The target was a DUF3892 domain-containing protein.

Target sequence: MKEYEITCVTLAEGGTGHEHITHIGNLRGKWQLDLDTAISRIHQQLELFYTVDRHTGEHQYLRIVREEGKRPHLRVRAGGRWKDTLLELPPCNEHCALL

Starting nanobody, numbered sequentially rather than by an antibody scheme: QVQLQESGGGLVQAGGSLRLSCAASGNIKNIFLVGWYRQAPGKERELVASISSSGGTYYADSVKGRFTISRDNAKNTVYLQMNSLKPEDTAVYYCAAVELTGSGSYYFEVNFKTYWGQGTQVTVSS

Folding the sequences together gives this model.
Amino acid sequence: MKEYEITCVTLAEGGTGHEHITHIGNLRGKWQLDLDTAISRIHQQLELFYTVDRHTGEHQYLRIVREEGKRPHLRVRAGGRWKDTLLELPPCNEHCALL
Amino acid sequence: QVQLQESGGGLVQAGGSLRLSCAASGNIKNIFLVGWYRQAPGKERELVASISSSGGTYYADSVKGRFTISRDNAKNTVYLQMNSLKPEDTAVYYCAAVELTGSGSYYFEVNFKTYWGQGTQVTVSS
């Protein structure tokens, strides 16, 4: 199972919450993946995605979540807690190729 | 409930092509993923290719460059175009559709339900 670091996200226009993330990606690797495909890869146990804690170097994995009234989306869980880490990442840019 | 109807299997010579179809009906609005799996005699079922609701694809290494998965949303049908077929592609091919279930029944993690077709035989002769 391959593991990929996430360093950027793309939000839907006007969106501010996790449910508005449309893509996850990596600026240095110059790629991005749409949300539904990322969820599919996690569900099929093909790929995992993680962020790296800036202070500890710990890999913190993205999990598939669904909240009442919202579409499925991704969120980081670490130390028994759900984190806002993805919303703190910079946006992916035009150099990130869609996979 | 989701019903899957597979078609397109058969006997073909090595190097030939087949196109499998998987037509979905029923309560399909929550299907987020469709995949093709195959199982040869004496082997475990393996994922061959899949397509997400956004159109993102996955291919097993053994079929990359030879197989193409696609979707016709107007017909609710997913296709597997199989080119350059080899004897080792001989298997029963299964369509699987993954539904998101239990909306509002859990706080942060999703439930999934997988529906399977009955399978279609693909036989590739030397």

All structures and binding effects were predicted computationally, and none was measured.

## Mutant 1: positions 33, 52 and 103

Changing binder Leu33 to Glu, Ser52 to Leu and Ser103 to Ala was predicted to be harmful, so the starting design was kept. In CDR1, Glu33 hydrogen-bonded to target Ser40 and Gln44, where leucine had packed. In CDR2, Leu52 lay against target Asp36 but lacked the hydroxyl that had bonded to Thr37. Binder Ser50 and Ser53 also lost hydrogen bonds, suggesting a disturbed loop. Position 103 made no stable contact either way.

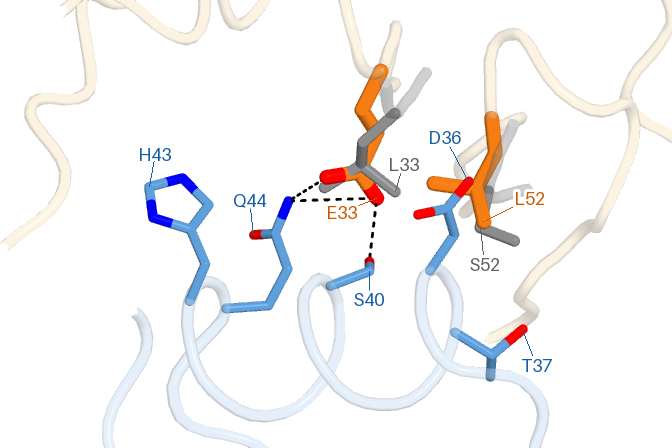
Leu33 to Glu and Ser52 to Leu near target Asp36, Thr37, Ser40 and Gln44, with old side chains gray, new ones orange and target residues blue. Dashes in these pictures mark polar contacts in a single prediction; a bond that most other predictions lack is treated as absent in the text.

## Mutant 2: positions 33 and 54

With Leu33 to Tyr and Ser54 to Tyr, the modelled interface deteriorated. Tyr33 added hydrogen bonds to target His43 and Gln44, while Tyr54 traded bonds to target Asp34 and Thr37 for packing against Asp36 and Arg71. Binder Ser52, Ser53 and Thr57 lost their bonds too, which probably outweighed the gains.

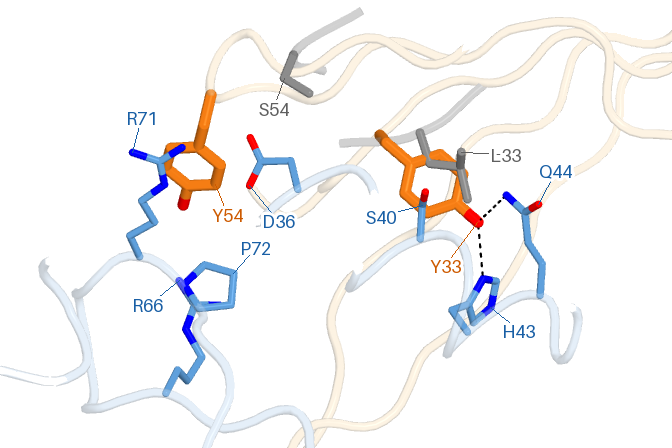
Leu33 to Tyr and Ser54 to Tyr near target Asp36, His43, Gln44 and Arg71.

## Mutant 3: positions 103, 106 and 108

The CDR3 substitutions Ser103 to Met, Tyr106 to Asp and Phe108 to Asn were predicted to be harmless, but brought no gain and were not kept. Met103 only grazed the target, and position 106 still had no stable contact. Asn108 gave up packing against target Val65, Glu67 and Trp82 but made a backbone-to-backbone hydrogen bond with Arg66, suggesting that the ring was dispensable.

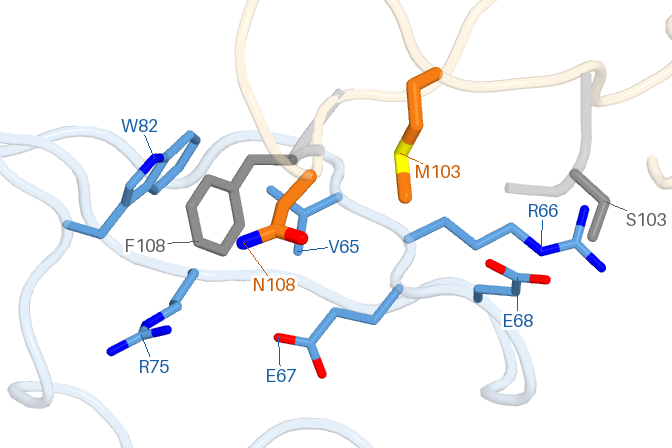
Phe108 to Asn and Ser103 to Met near target Val65, Arg66, Glu67 and Trp82.

## Mutant 4: positions 54, 56 and 108

Ser54 to Gly, Gly56 to Pro and Phe108 to Tyr together made the modelled interface deteriorate. Tyr108 and nearby binder Tyr106 gained backbone bonds to target Arg66 and Glu68, respectively, and Pro56 rested against target Asp36. However, binder positions 52, 53, 54 and 57 all lost hydrogen bonds, perhaps because glycine and proline reshaped CDR2.

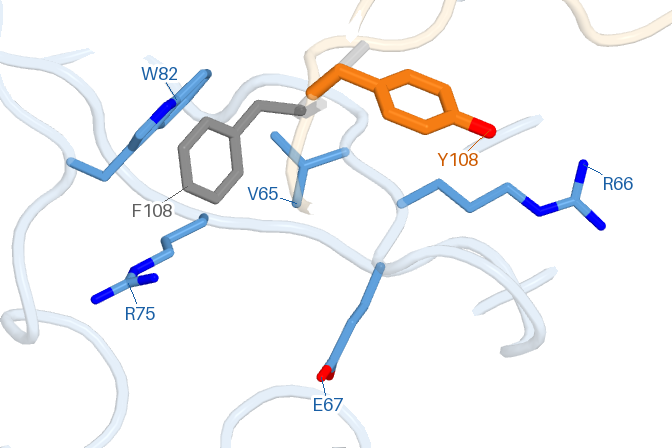
Phe108 to Tyr near target Val65, Arg66 and Glu67.

## Mutant 5: positions 50, 58 and 112

Combining Ser50 to Thr, Tyr58 to Leu and Phe112 to Tyr was predicted to be very harmful. Ser50 had hydrogen-bonded to target Gln44, Tyr58 had covered target Leu46, and Phe112 in CDR3 had packed against target His43 and Ile64. The mutant could not be placed reliably, leaving the responsible substitution unknown.

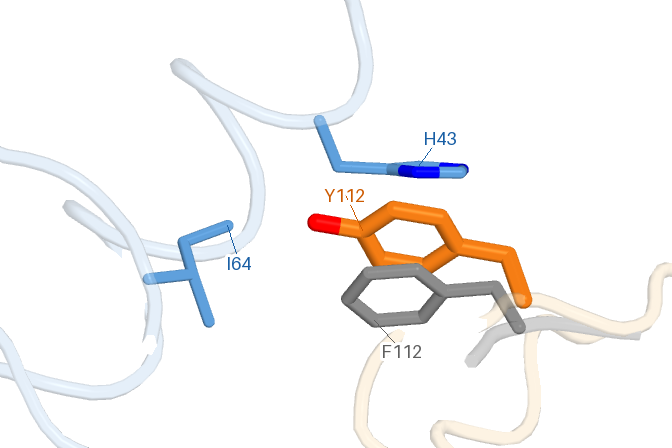
Phe112 to Tyr beside target His43 and Ile64.

## Mutant 6: positions 53 and 112

After Ser53 to His and Phe112 to Leu, the modelled interface deteriorated sharply, and no dependable complex emerged. Histidine may have been too bulky where serine had bonded to target Asp36, or leucine may have lacked the flat face suited to target His43.

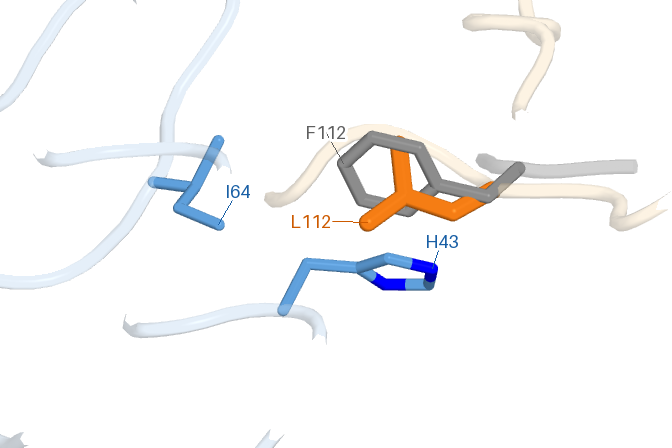
Phe112 to Leu beside target His43 and Ile64.

## Mutant 7: positions 52 and 56

Ser52 to Tyr with Gly56 to Asn was predicted to be very harmful. Ser52 had hydrogen-bonded to target Thr37, which Gly56 only brushed. Larger residues could have crowded CDR2 against that helix, though the binder's placement was too uncertain to tell.

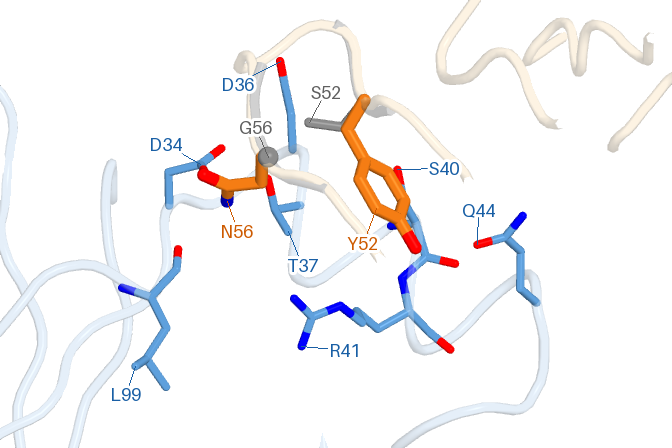
Ser52 to Tyr and Gly56 to Asn, overlaid on the earlier design's pose, near target Asp36, Thr37 and Arg41.

## Mutant 8: positions 108 and 112

Under Phe108 to Val and Phe112 to Leu, the modelled interface deteriorated severely, with no credible binding arrangement. The mutant removed one ring from target Val65, Glu67 and Trp82, and another from His43 and Ile64. Mutant 3 had tolerated losing the first, casting suspicion on Leu112 without clearing Val108.

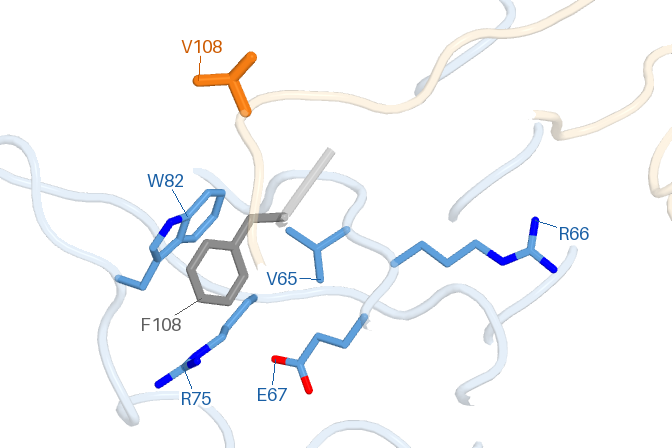
Phe108 to Val, overlaid on the earlier design's pose, near target Val65, Glu67 and Trp82.

## Mutant 9: positions 52, 100 and 108

Ser52 to His, Leu100 to Gln and Phe108 to Val were predicted to be strongly harmful. They replaced the serine bonded to target Thr37, a hydrophobic CDR3 contact with target Pro72, and the ring against target Trp82. Without a trustworthy structure, no contacts could explain the result.

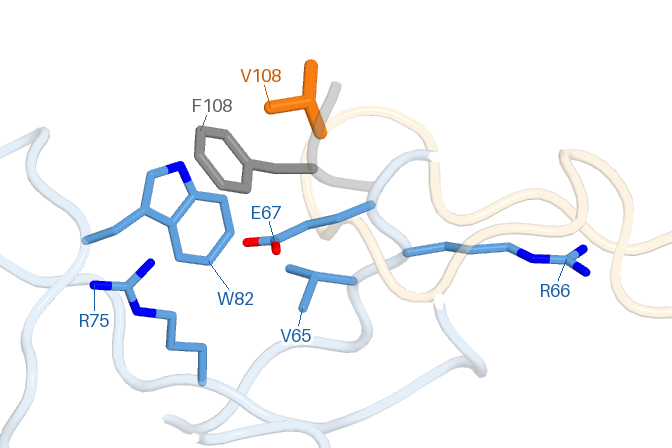
Phe108 to Val, superimposed on the earlier design's pose, near target Val65, Arg66 and Trp82.

## Mutant 10: positions 108 and 112

Pairing Phe108 to Thr with Phe112 to Leu made the modelled interface deteriorate greatly, again leaving the binder's position unresolved. All three mutants carrying Leu112 fared this way, consistent with a need for a ring beside target His43, although that substitution was never tested alone.

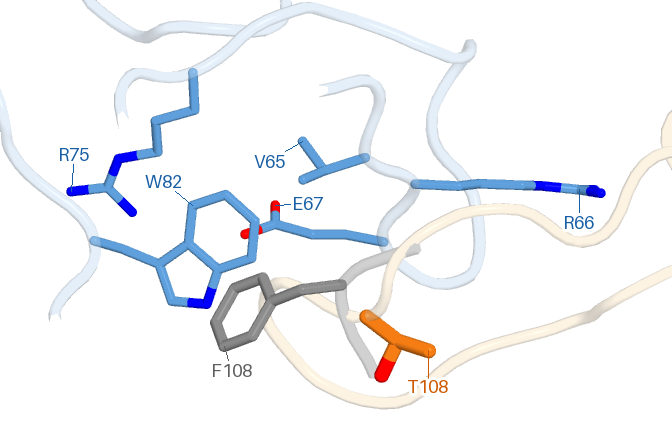
Phe108 to Thr near target Val65, Glu67 and Trp82.

## Mutant 11: positions 52 and 53

Ser52 to Thr and Ser53 to Asp were predicted to be very harmful, and gave no reliable complex. The serines had bonded to target Thr37 and Asp36, respectively. The new aspartate may have repelled target Asp36, while threonine's extra methyl may have fitted poorly. The starting nanobody remained the best design so far.

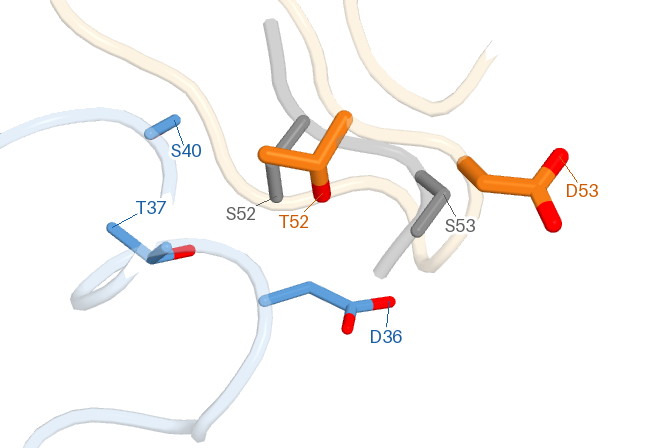
Ser52 to Thr and Ser53 to Asp near target Asp36, Thr37 and Ser40.

## Mutant 12: positions 110 and 112

With Val110 to Tyr and Phe112 to His, the modelled interface improved greatly, and this became the best design so far. In CDR3, Val110 had packed along target Ile64, Val65 and Arg66. Tyr110 kept the Ile64 contact and hydrogen-bonded to target His43, against which binder His112 still presented a ring. The smaller histidine no longer touched target Ile64 and may have made room for tyrosine.

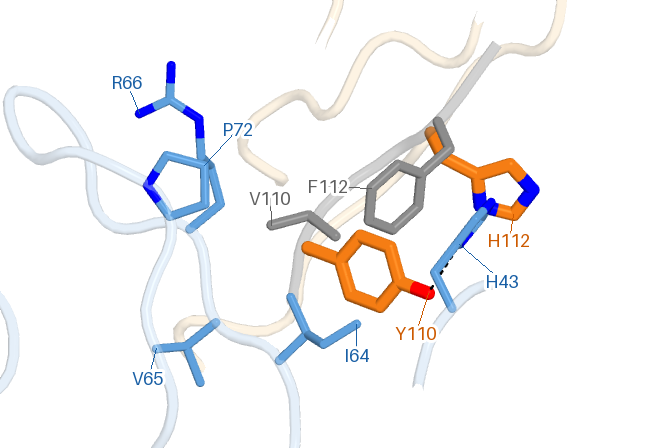
Val110 to Tyr and Phe112 to His near target His43, Ile64, Val65 and Arg66.

## Mutant 13: positions 100 and 112

Applied to mutant 12, Leu100 to Val and His112 to Phe were predicted to be harmful and were dropped. Val100 still touched target Pro72 and added Arg66. Phe112 regained target Ile64, but binder Tyr110 lost its bond to target His43, and binder Glu109 its salt bridge to target Arg63. This suggested that Tyr110 and His112 worked together, although Val100 could have contributed.

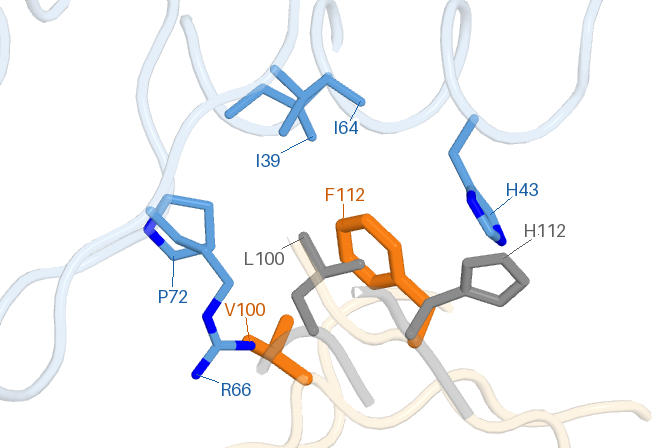
Leu100 to Val and His112 to Phe near target His43, Ile64, Arg66 and Pro72.

## Mutant 14: positions 52, 58 and 107

Following Ser52 to His, Tyr58 to Phe and Tyr107 to Lys, the modelled interface deteriorated sharply, with no convincing placement. In mutant 12, these positions had contacted target Thr37, Leu46 and Trp82, respectively, the last through a backbone hydrogen bond. Every mutant replacing Ser52 fared poorly, making that a plausible cause.

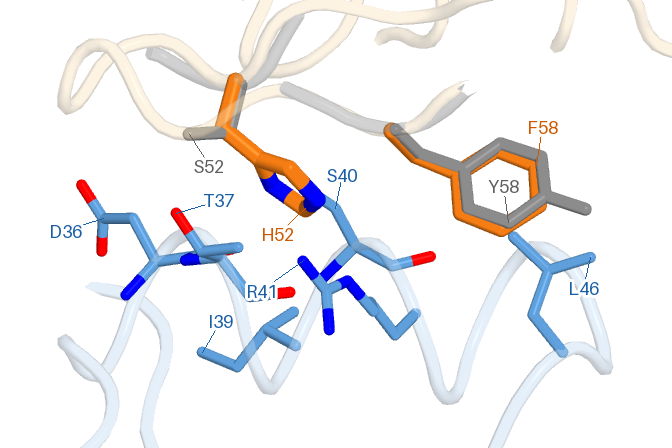
Ser52 to His and Tyr58 to Phe, overlaid on the earlier design's pose, near target Thr37 and Leu46.

## Mutant 15: positions 54 and 58

Ser54 to Thr plus Tyr58 to Ser was predicted to be very harmful relative to mutant 12. Thr54 kept the bond to target Asp34 but lost Thr37 and Asp36. Ser58 exchanged packing against target Leu46 for a bond to Arg41. Distant CDR3 contacts, including the salt bridge, also vanished, hinting that the whole binder had shifted.

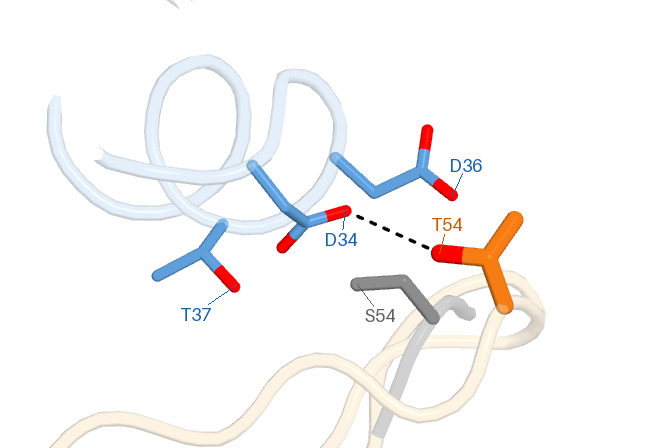
Ser54 to Thr near target Asp34, Asp36 and Thr37.

## Mutant 16: positions 100, 106 and 108

Leu100 to Phe, Tyr106 to Gly and Phe108 to Arg were predicted to be helpful in mutant 12 and were kept. The larger Phe100 reached target Arg66 as well as Pro72. Gly106 skimmed the target, where tyrosine had made no lasting contact. Arg108 lost the ring's packing but retained the backbone bond to target Arg66 present in mutant 12. Broader packing or a more flexible loop may have helped, but neither was isolated.

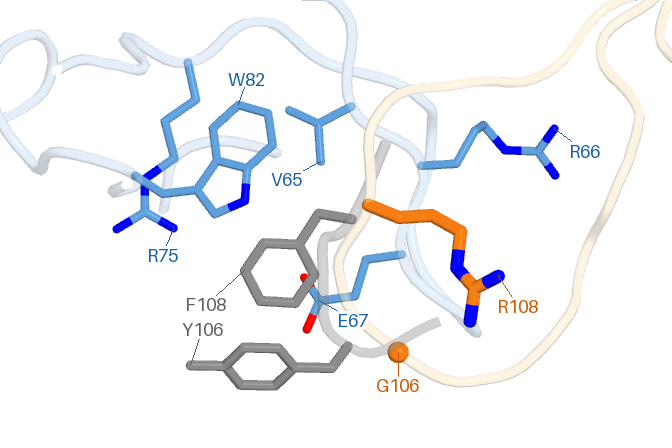
Phe108 to Arg and Tyr106 to Gly near target Val65, Arg66, Glu67 and Trp82.

## Final design and target preferences

Mutant 16 was best overall, with a confidently modelled interface that improved greatly on the start. It carried Leu100 to Phe, Tyr106 to Gly, Phe108 to Arg, Val110 to Tyr and Phe112 to His.

Final sequence: QVQLQESGGGLVQAGGSLRLSCAASGNIKNIFLVGWYRQAPGKERELVASISSSGGTYYADSVKGRFTISRDNAKNTVYLQMNSLKPEDTAVYYCAAVEFTGSGSGYREYNHKTYWGQGTQVTVSS

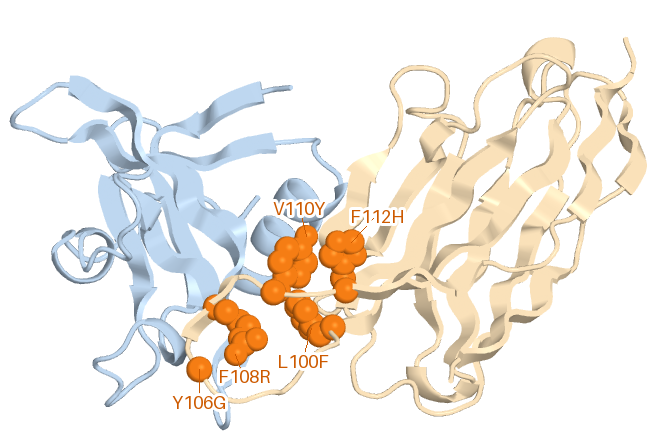
The final complex, with the target pale blue, the binder pale orange and side chains differing from the start as orange spheres.

Around the target helix, the predictions favored small hydroxyl side chains in CDR2: binder Ser50, Ser52, Ser53 and Ser54 together bonded to target Asp34, Asp36, Thr37 and Gln44. Hydrophobic binder residues Phe32, Leu33 and Val98 met target His43, alongside the favored pair of hydrogen-bonding Tyr110 and compact, aromatic His112. Binder Leu47 and Tyr58 covered target Leu46.

Along the target strand, they favored backbone pairing from binder positions 108 and 110 to target Arg66 and Ile64, an acidic residue at 109 facing target Arg63, and a hydrophobic one at 100 against target Pro72. Binder Tyr107 packed broadly and bonded to target His73 and Arg75, while position 108 needed no ring.

The predictions argued against replacing the CDR2 serines, shrinking Tyr58, or placing leucine at 112 or valine or threonine at 108, although each warning came from combined substitutions.